# Fitting a minibinder to a bacterial thioesterase domain

A phenylalanine on a helix of the target sits at the heart of this binding site, among methionines and other nonpolar side chains. The target is a bacterial thioesterase domain-containing protein, and the binder is a helical minibinder of 86 residues.

Target sequence: MSDLKLPTTGLTIDEFVAMMPQGMGALNEKMGLVITEISAERIVATMPVEGNTQPYGLLHGGASVVLAETLGSIGSAIHAAPDKIAVGVDINATHHRAATSGTVTGTATPIHLGRSMAAFEVVITNEEGKRVCTSRITCALLDKP

Starting binder sequence: NSPSSVDKQRFMRFILILIGAYARKEVRKIAKPDDSEEELREKIKAAAREYLIKDMGLTPENADKVAALFVEWAAQEGSPRAFLAQ

Here is the predicted structure of the unmutated complex.
Amino acid sequence: MSDLKLPTTGLTIDEFVAMMPQGMGALNEKMGLVITEISAERIVATMPVEGNTQPYGLLHGGASVVLAETLGSIGSAIHAAPDKIAVGVDINATHHRAATSGTVTGTATPIHLGRSMAAFEVVITNEEGKRVCTSRITCALLDKP
Amino acid sequence: NSPSSVDKQRFMRFILILIGAYARKEVRKIAKPDDSEEELREKIKAAAREYLIKDMGLTPENADKVAALFVEWAAQEGSPRAFLAQ
């Protein structure tokens, strides 16, 4: 999906983000997550290895879990809108391959889009397209307070 | 667009989608067959403003600005009635 033309109201993208009480999300910003595709059926983002390493210099397995949580939460929120909110309930991850440099790409696609639950599979790949991590995240869809 | 600019555009799009889902639902409840396009745009703007304050936690001043942005963004896709039909 191509970029949309920005509105002409005089509000810049930076001003828009600054008006959001949590910005784009402090953890997402700290980890360098970059969303590259967003829709109800597919959410894609990248994350650098640098800055997200464990003590031996490999991409931290927990960083992959943060990426997966973010992508599944976005997809669940889009599915739940407007009547419900999405709250993470369960996440798992299997780490297949180390990542030592460059970026990894997470791709979330739905497993189940229900009335009370949404579940996404997130596959994280390295720059060669090799599978680094496979995750499943399940969100509960709750009525707004 | 730089990677930072693209990321912010995707985030903005995410928020605009959520606003749209809310505004569409709420305005459908109160839209009248004889509402003018201007009247519908004002109803859509008010619904967007409500969502931004109550659900997103913006100040009223900032919600006014973002609601105006939302209405302009939605207008790129067509008339207010076309927006509500989605």
């Amino acid at each position: 999906m191509s970029d949309l033309k920005l509105p002409t109201t005089g509000l810049t993208i930076d001003e828009f983000v600054a008006m959001m009480p949590q910005g784009m999300g402090a953890l997402n910003e700290k980890m360098g997550l970059v969303i590259t595709e967003i829709s109800a059926e597919r959410i894609v983002a990248t994350m650098p290895v640098e800055g997200n390493t464990q003590p031996y210099g490999l991409l931290h397995g927990g960083a992959s879990v943060v990426l997966a949580e973010t992508l599944g939460s976005i997809g669940s929120a889009i599915h739940a809108a407007p009547d419900k909110i999405a709250v993470g309930v369960d996440i798992n991850a299997t780490h297949h391959r180390a990542a030592t440099s460059g970026t990894v790409t997470g791709t979330a696609t739905p497993i189940h889009l229900g009335r009370s639950m949404a579940a996404f599979e997130v596959v994280i790949t390295n720059e060669e397209g090799k599978r680094v991590c496979t995750s499943r995240i399940t969100c509960a869809l709750l009525d707004k307070p | 667009n730089s990677p930072s600019s693209v990321d912010k555009q995707r985030f903005m799009r995410f928020i605009l989608i959520l606003i749209g889902a809310y505004a569409r639902k709420e305005v459908r409840k109160i839209a009248k067959p004889d509402d003018s396009e201007e009247e519908l745009r004002e109803k859509i703007k008010a619904a967007a403003r409500e969502y931004l304050i109550k659900d997103m936690g913006l100040t009223p001043e900032n919600a006014d600005k973002v609601a105006a942005l939302f209405v302009e963004w939605a207008a790129q896709e067509g008339s207010p009635r076309a927006f509500l039909a989605q």

Binder helix 1 runs past target Phe16 and the strand spanning Val34 to Ile38, while helix 3 meets the target's N-terminal loop. All structures and binding changes here are computed predictions, not measurements. Each mutant of the binder is made from the running best and compared with it.

## The target's strand and nearby loops

Binder Asp7, in helix 1, touches target Met24 and Val34 and hydrogen-bonds to the Ile35 backbone. What does removing its charge with Asp7Asn do?

Result: The mutation is predicted to be neutral and is not kept. Asn7 gains a hydrogen bond to the backbone of target Leu33 but leaves Met24.

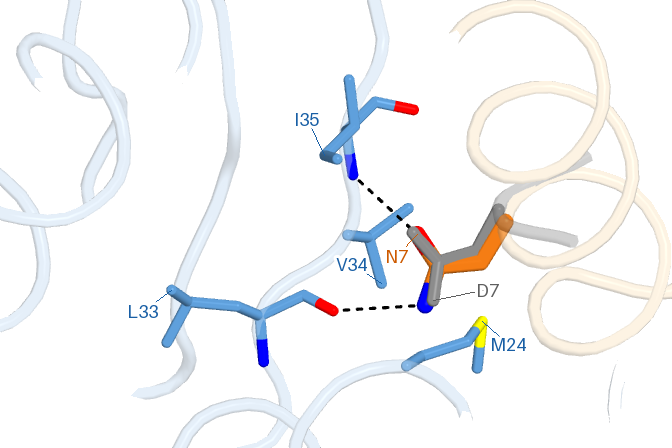
Asp7Asn, with the old side chain in gray, the new one in orange, and target Met24, Leu33, Val34 and Ile35 in blue. In every panel, a dashed line is a polar contact in that particular model; some don't hold up in repeat predictions, and the text doesn't count them.

Leu58, in a binder loop, rests against target Met19 and Met20. How does the smaller Leu58Val fare?

Result: Predicted binding is about the same, so leucine stays. Val58 keeps only target Met20, while binder Val66 picks up Met19, perhaps compensating.

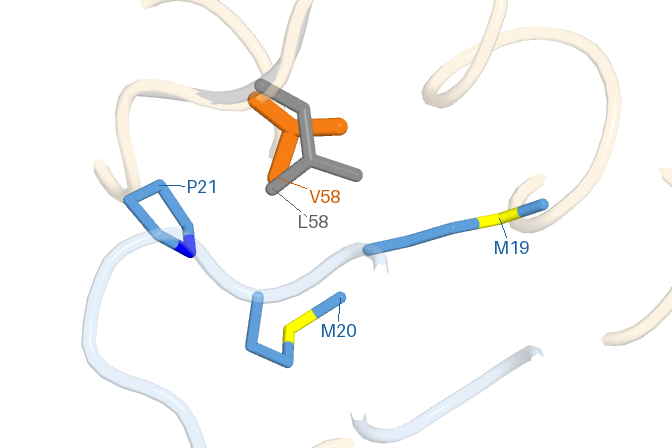
Leu58Val beside target Met19, Met20 and Pro21.

Glu72, in binder helix 3, lies along target Pro7, Thr8 and Thr9, hydrogen-bonding to both threonines. What happens with Glu72Trp?

Result: The swap is computed to be neutral and is set aside. Trp72 lies against target Leu4, Leu6 and Pro7, so nonpolar contact may offset the lost hydrogen bonds.

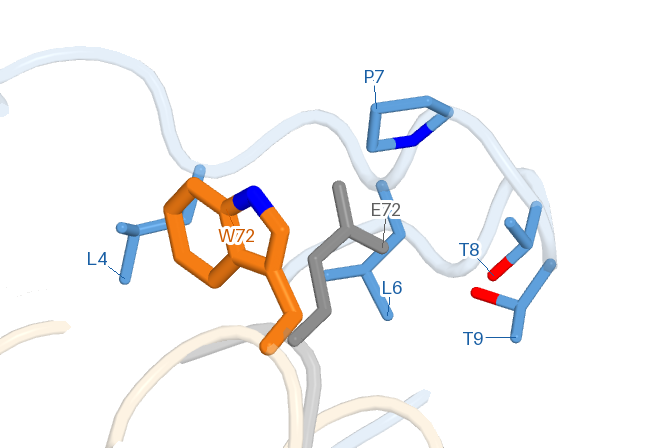
Glu72Trp with target Leu4, Leu6, Pro7, Thr8 and Thr9.

Arg10, in binder helix 1, forms a salt bridge with target Asp3, touches Ile35 and hydrogen-bonds to the Thr36 backbone. What follows from Arg10Ala?

Result: It is predicted to improve binding and becomes the running best. Ala10 retains only the contact with target Ile35, while binder Lys65 and Trp73 gain target Leu11 and Pro7, respectively. Possibly arginine's polar bonds do not repay the cost of confining a long, charged side chain.

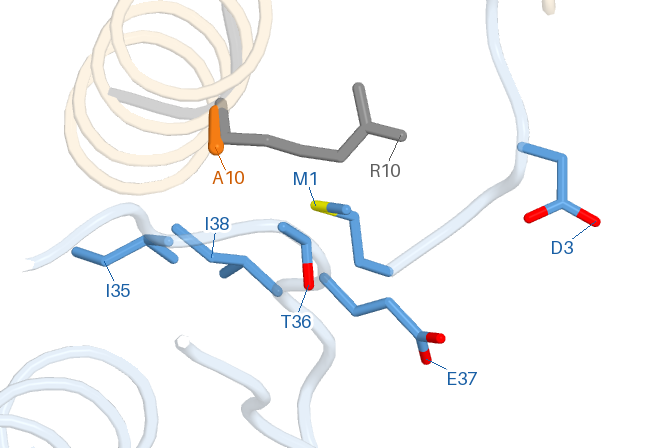
Arg10Ala with target Asp3 and the strand from Ile35 to Ile38.

## Along helix 1 and the binder's loop

Binder Ala21 sits against target Ala81 and Pro82. What does the much larger ring of Ala21Trp do here?

Result: The calculation disfavors it, and alanine stays. Trp21 meets target Ile78 instead, binder Glu26 comes near the like-charged target Asp83, and binder Asp7 loses its strand hydrogen bond. The bulk probably shifts the whole binder.

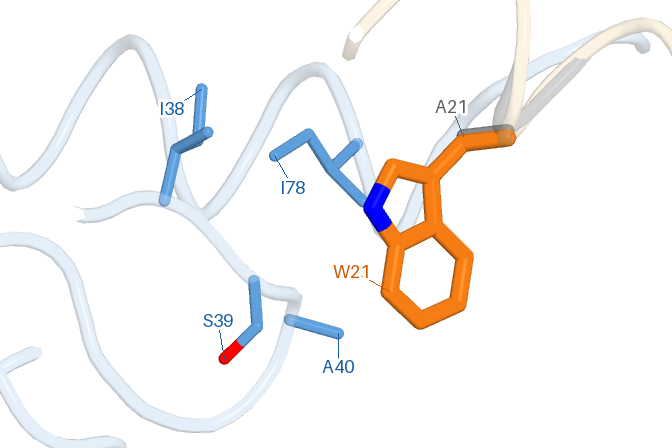
Ala21Trp near target Ile38, Ser39, Ala40 and Ile78, with the old binder overlaid on the new pose.

In the running best, binder Gln9 touches target Leu6 and Ile13, and binder Leu18 touches target Ile78. How does Gln9Asn/Leu18Gln compare?

Result: The pair is predicted to be deleterious and is dropped. Asn9 loses target Ile13, and Gln18 only grazes Ala77, Ile78 and Ala81. Either loss of nonpolar contact could be responsible.

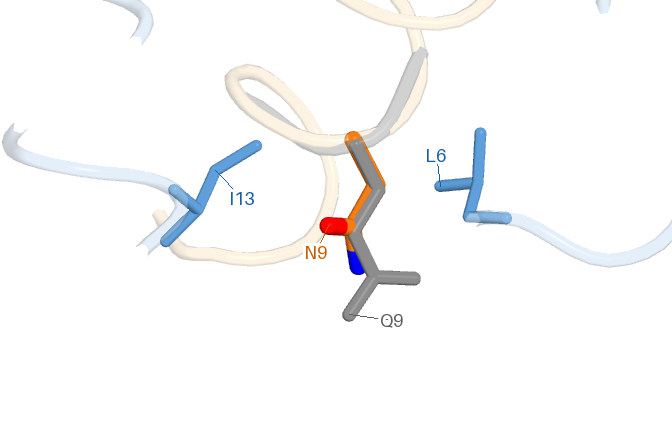
Gln9Asn with target Leu6 and Ile13.

Gly57, in the binder's loop, just brushes target Pro21. Does Gly57Arg change anything?

Result: It is predicted to be harmless, but is not adopted. Arg57 also merely skims target Pro21, so its length appears to go unused.

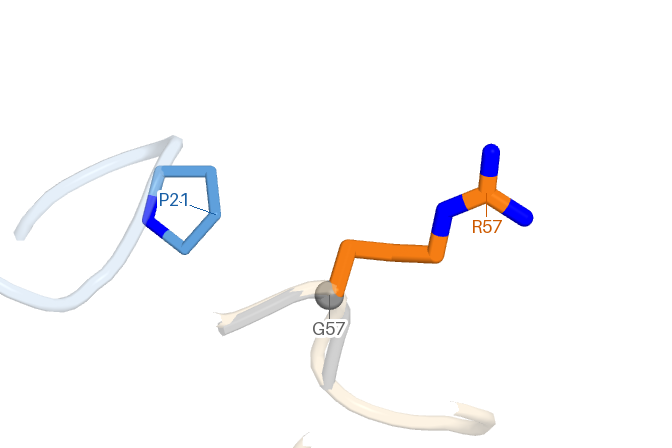
Gly57Arg near target Pro21.

## The strand and the flanks of the site

Binder Asp7 still contacts target Met24, Val34 and the Ile35 backbone. What does Asp7Asn do now that the binder carries Ala10?

Result: This time it is computed to be favorable and joins the running best. Asn7 hydrogen-bonds to the backbones of target Leu33 and Ile35; its amide can donate as well as accept, unlike a carboxylate. These contacts match those of the earlier neutral mutant, so they do not explain why the background matters.

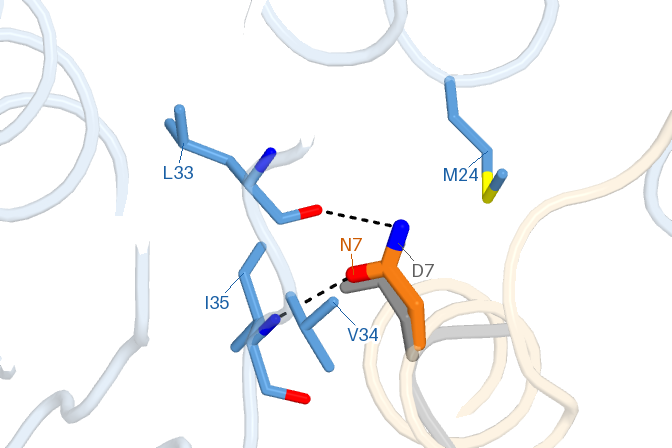
Asp7Asn with target Met24, Leu33, Val34 and Ile35.

Binder Asn7 makes those backbone bonds and touches target Val34, while binder Glu72 now only grazes target Pro7 to Thr9. What comes of Asn7Tyr/Glu72Gln?

Result: This mutant is predicted to impair binding severely and is discarded. Tyr7 abandons the strand for target Met24, Asn28 and Glu29, and Gln72 hydrogen-bonds to target Thr9. Losing the strand bonds is the likelier cause, though neither mutation is tested alone.

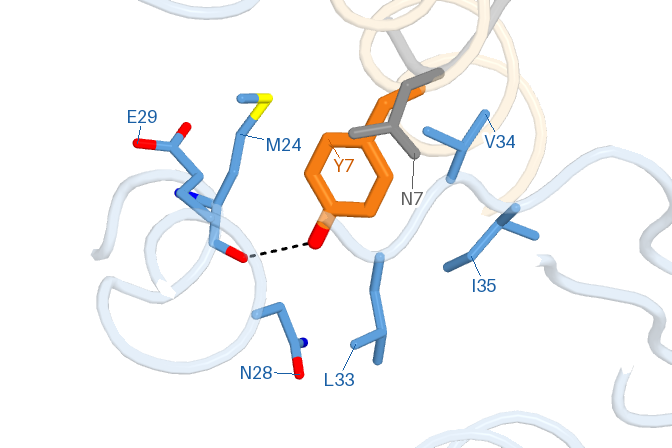
Asn7Tyr among target Met24, Asn28, Glu29 and Leu33 to Ile35.

Arg13, in binder helix 1, hydrogen-bonds to the backbone of target Ser2 and leans on Ile38. What is the effect of Arg13Leu?

Result: The calculation is indifferent, and arginine remains. Leu13 meets target Leu4, and helix 3 rearranges its hydrogen bonds to the target's N-terminal loop, which seems adaptable.

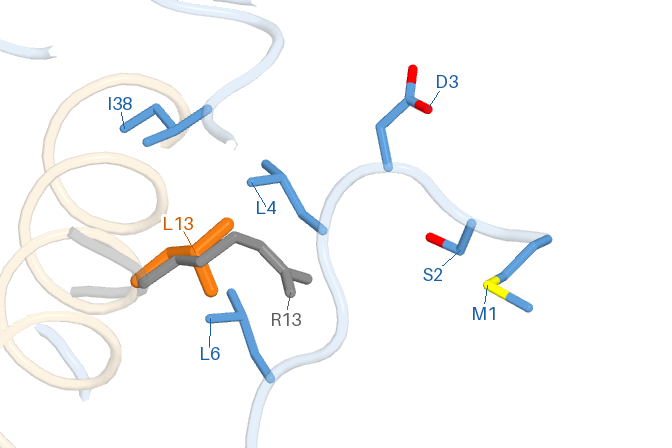
Arg13Leu with target Ser2, Leu4, Leu6 and Ile38.

Binder Ala10 touches target Ile35, and Asn62 in binder helix 3 touches target Met19. How does Ala10Asp/Asn62Met fare?

Result: It is computed to be strongly unfavorable and is not kept. Both residues keep their partners, so the contacts offer little explanation. A carboxylate beside target Ile35 and near Glu37 may be costly, but Met62 cannot be ruled out.

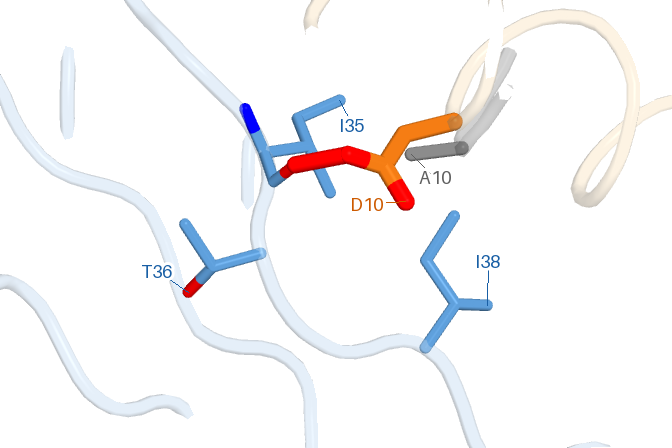
Ala10Asp beside target Ile35, Thr36 and Ile38.

Binder Leu58 still lies on target Met19 and Met20. What does an aromatic ring, Leu58Phe, do there?

Result: The mutation is predicted to be neutral and is passed over. Phe58 adds target Pro21, but binder Phe11 loses target Phe16 and Gly23, which may cancel the gain.

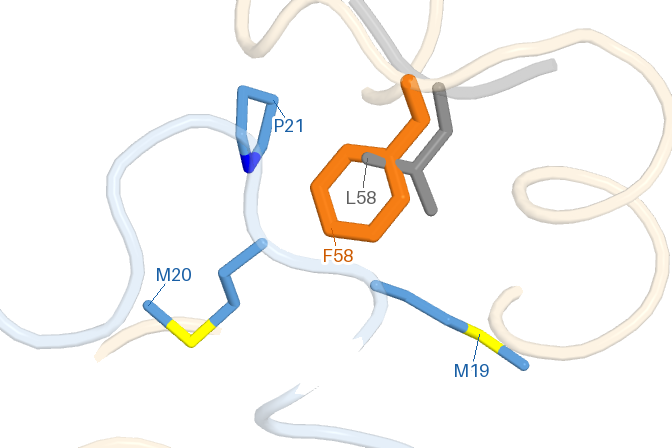
Leu58Phe with target Met19, Met20 and Pro21.

Phe14, in binder helix 1, nestles among target Ile38, Ile74, Ala77 and Ile78. What happens with Phe14Val?

Result: It is predicted to be harmful, so phenylalanine stays. Val14 reaches only target Ile38, and binder Asn7 slips off target Val34. Valine is apparently too short to span this nonpolar patch between strand and helix.

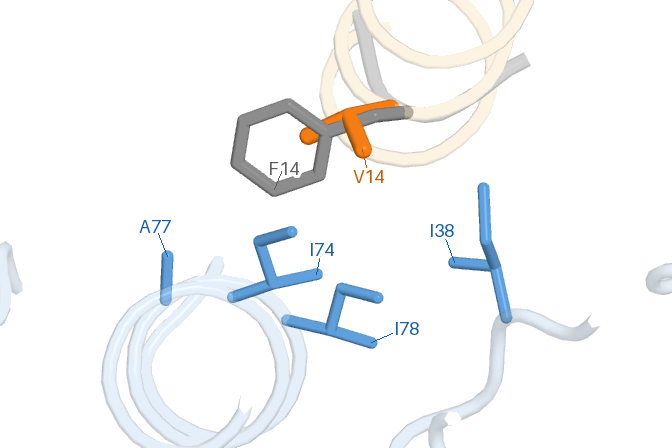
Phe14Val among target Ile38, Ile74, Ala77 and Ile78.

Binder Ala10 contacts target Ile35, and Trp73 in binder helix 3 contacts target Leu4. What does Ala10Gln/Trp73Tyr bring?

Result: The pair is predicted to be beneficial, and both mutations enter the running best. Gln10 stretches along target Ile35 to Ile38 and hydrogen-bonds to the Ile38 backbone, while Tyr73 touches target Met1 as well as Leu4. An uncharged amide may suit the strand better than arginine or aspartate, but the credit cannot be split between the two mutations.

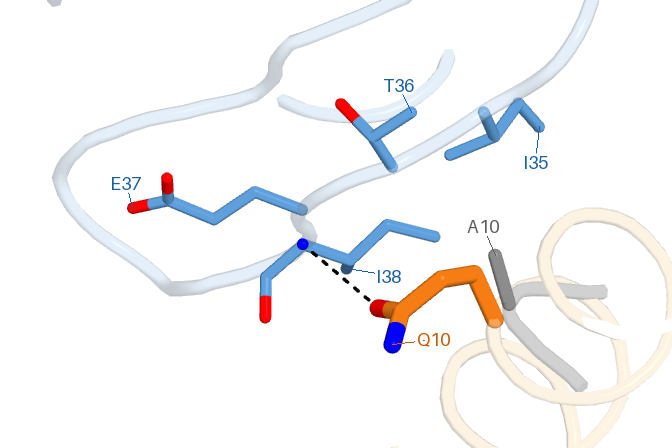
Ala10Gln along target Ile35, Thr36, Glu37 and Ile38.

## Helix 3 and the start of helix 1

Binder Gln76 touches target Lys5 and hydrogen-bonds to its backbone, while binder Glu77 scarcely reaches target Ser2. How does Gln76Asn/Glu77Val compare?

Result: Predicted binding hardly moves, and neither mutation is kept. Asn76 loses the hydrogen bond and Val77 has no lasting partner. A new bond from binder Arg13 to the backbone of target Ile38 may compensate.

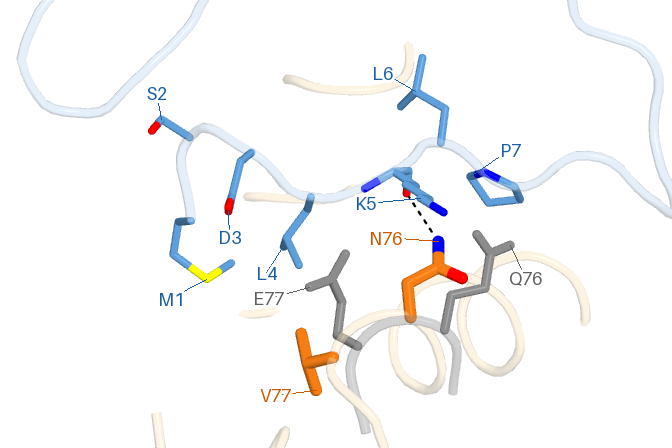
Gln76Asn/Glu77Val beside target Met1 to Pro7.

Ala68, in binder helix 3, makes no consistent contact with the target. What does Ala68Val do?

Result: It is computed to be neutral, and alanine stays. Val68 likewise finds no stable partner, the probable reason that little changes.

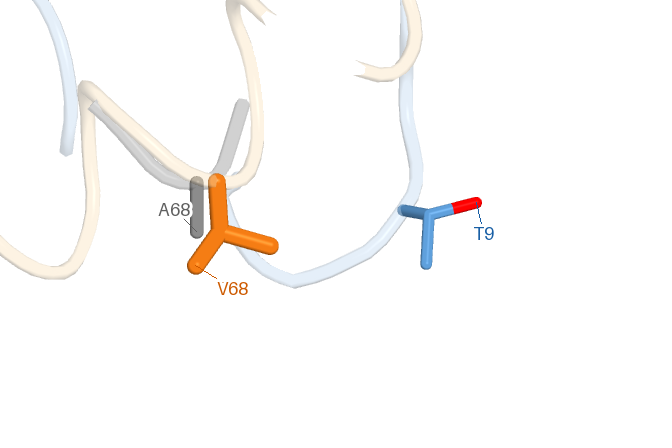
Ala68Val with target Thr9.

Lys8, in binder helix 1, lies across target Ile13, Val17 and Met24 and forms a salt bridge with Asp14. What follows from Lys8Asn?

Result: The mutation is predicted to impair binding and is dropped. Asn8 hydrogen-bonds to target Asp14 and keeps Val17 but loses Ile13 and Met24, and binder Phe11 leaves target Phe16. Lysine probably fits because it offers both a nonpolar stem and a charged tip.

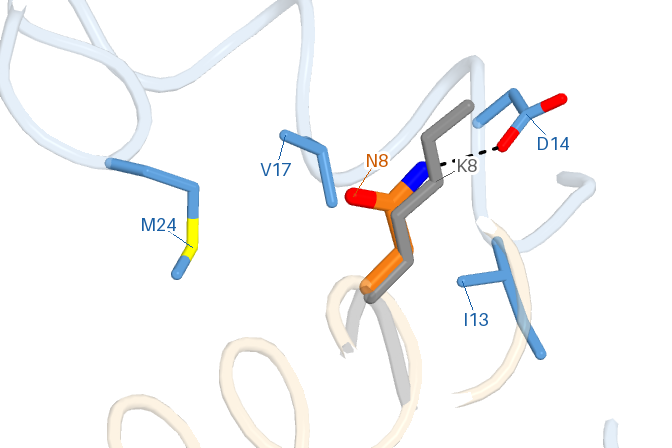
Lys8Asn with target Ile13, Asp14, Val17 and Met24.

Binder Glu77 has only a glancing contact with target Ser2. Does Glu77Trp make a difference?

Result: The calculation neither favors nor disfavors it, so glutamate remains. Trp77 reaches target Met1 and Leu4, but contact with a presumably mobile terminus may be worth little.

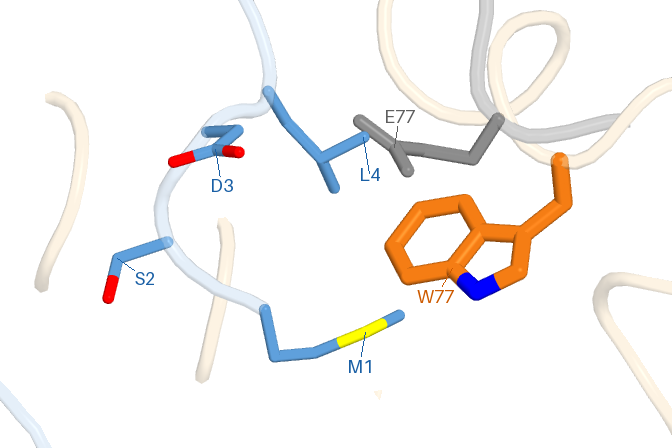
Glu77Trp near target Met1, Ser2, Asp3 and Leu4.

Binder Asn7 now touches target Met24 and Val34 and bonds to the Leu33 and Ile35 backbones. What happens with Asn7Ser?

Result: It is predicted to be harmless, though asparagine is retained. Ser7 keeps target Val34 and the Ile35 hydrogen bond, which seem sufficient in this background.

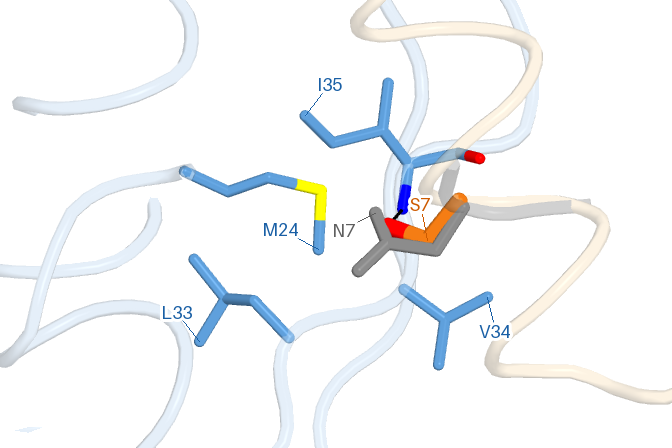
Asn7Ser with target Met24, Leu33, Val34 and Ile35.

## The whole interface

The best design overall is Asp7Asn/Arg10Gln/Trp73Tyr, with position 10 reached by way of alanine. It is predicted to bind far better than the start, and its interface is modelled with confidence.

Final binder sequence: NSPSSVNKQQFMRFILILIGAYARKEVRKIAKPDDSEEELREKIKAAAREYLIKDMGLTPENADKVAALFVEYAAQEGSPRAFLAQ

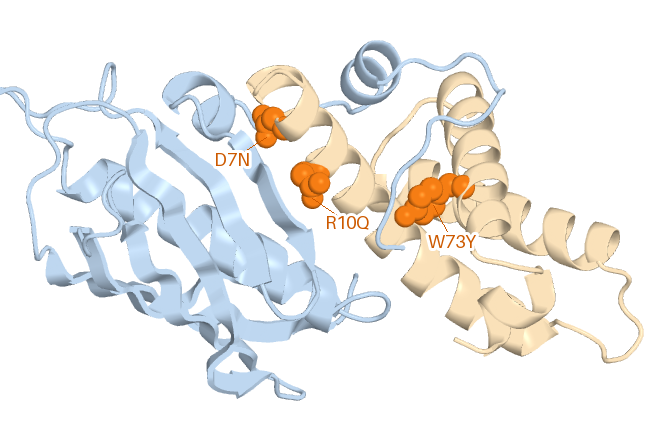
The final complex, with the target in pale blue, the binder in pale orange and the side chains that differ from the start as orange spheres.

The predictions favor a binder anchored by helix 1. They prefer a large nonpolar side chain at position 14, against target Ile38, Ile74, Ala77 and Ile78, and a long, positive one at position 8, reaching target Asp14. Binder Phe11, Met12, Ile15 and Val66 cover target Phe16, although no mutant tests them directly.

Along the target's strand, the calculation favors uncharged side chains that can hydrogen-bond to backbone: asparagine or serine at binder position 7, and glutamine at 10, the latter tested only alongside Tyr73. Even alanine is preferred to arginine at 10, so a modelled salt bridge need not be an asset. Binder positions 13, 57, 58, 68, 72, 76 and 77 accept substitutions without predicted gain.

The predictions argue against bulk at binder position 21 and against shortening Lys8 or Phe14. With less certainty, because the evidence comes from paired mutations, they also discourage an aromatic ring at 7, a negative charge at 10, and giving up nonpolar contact at 9 and 18.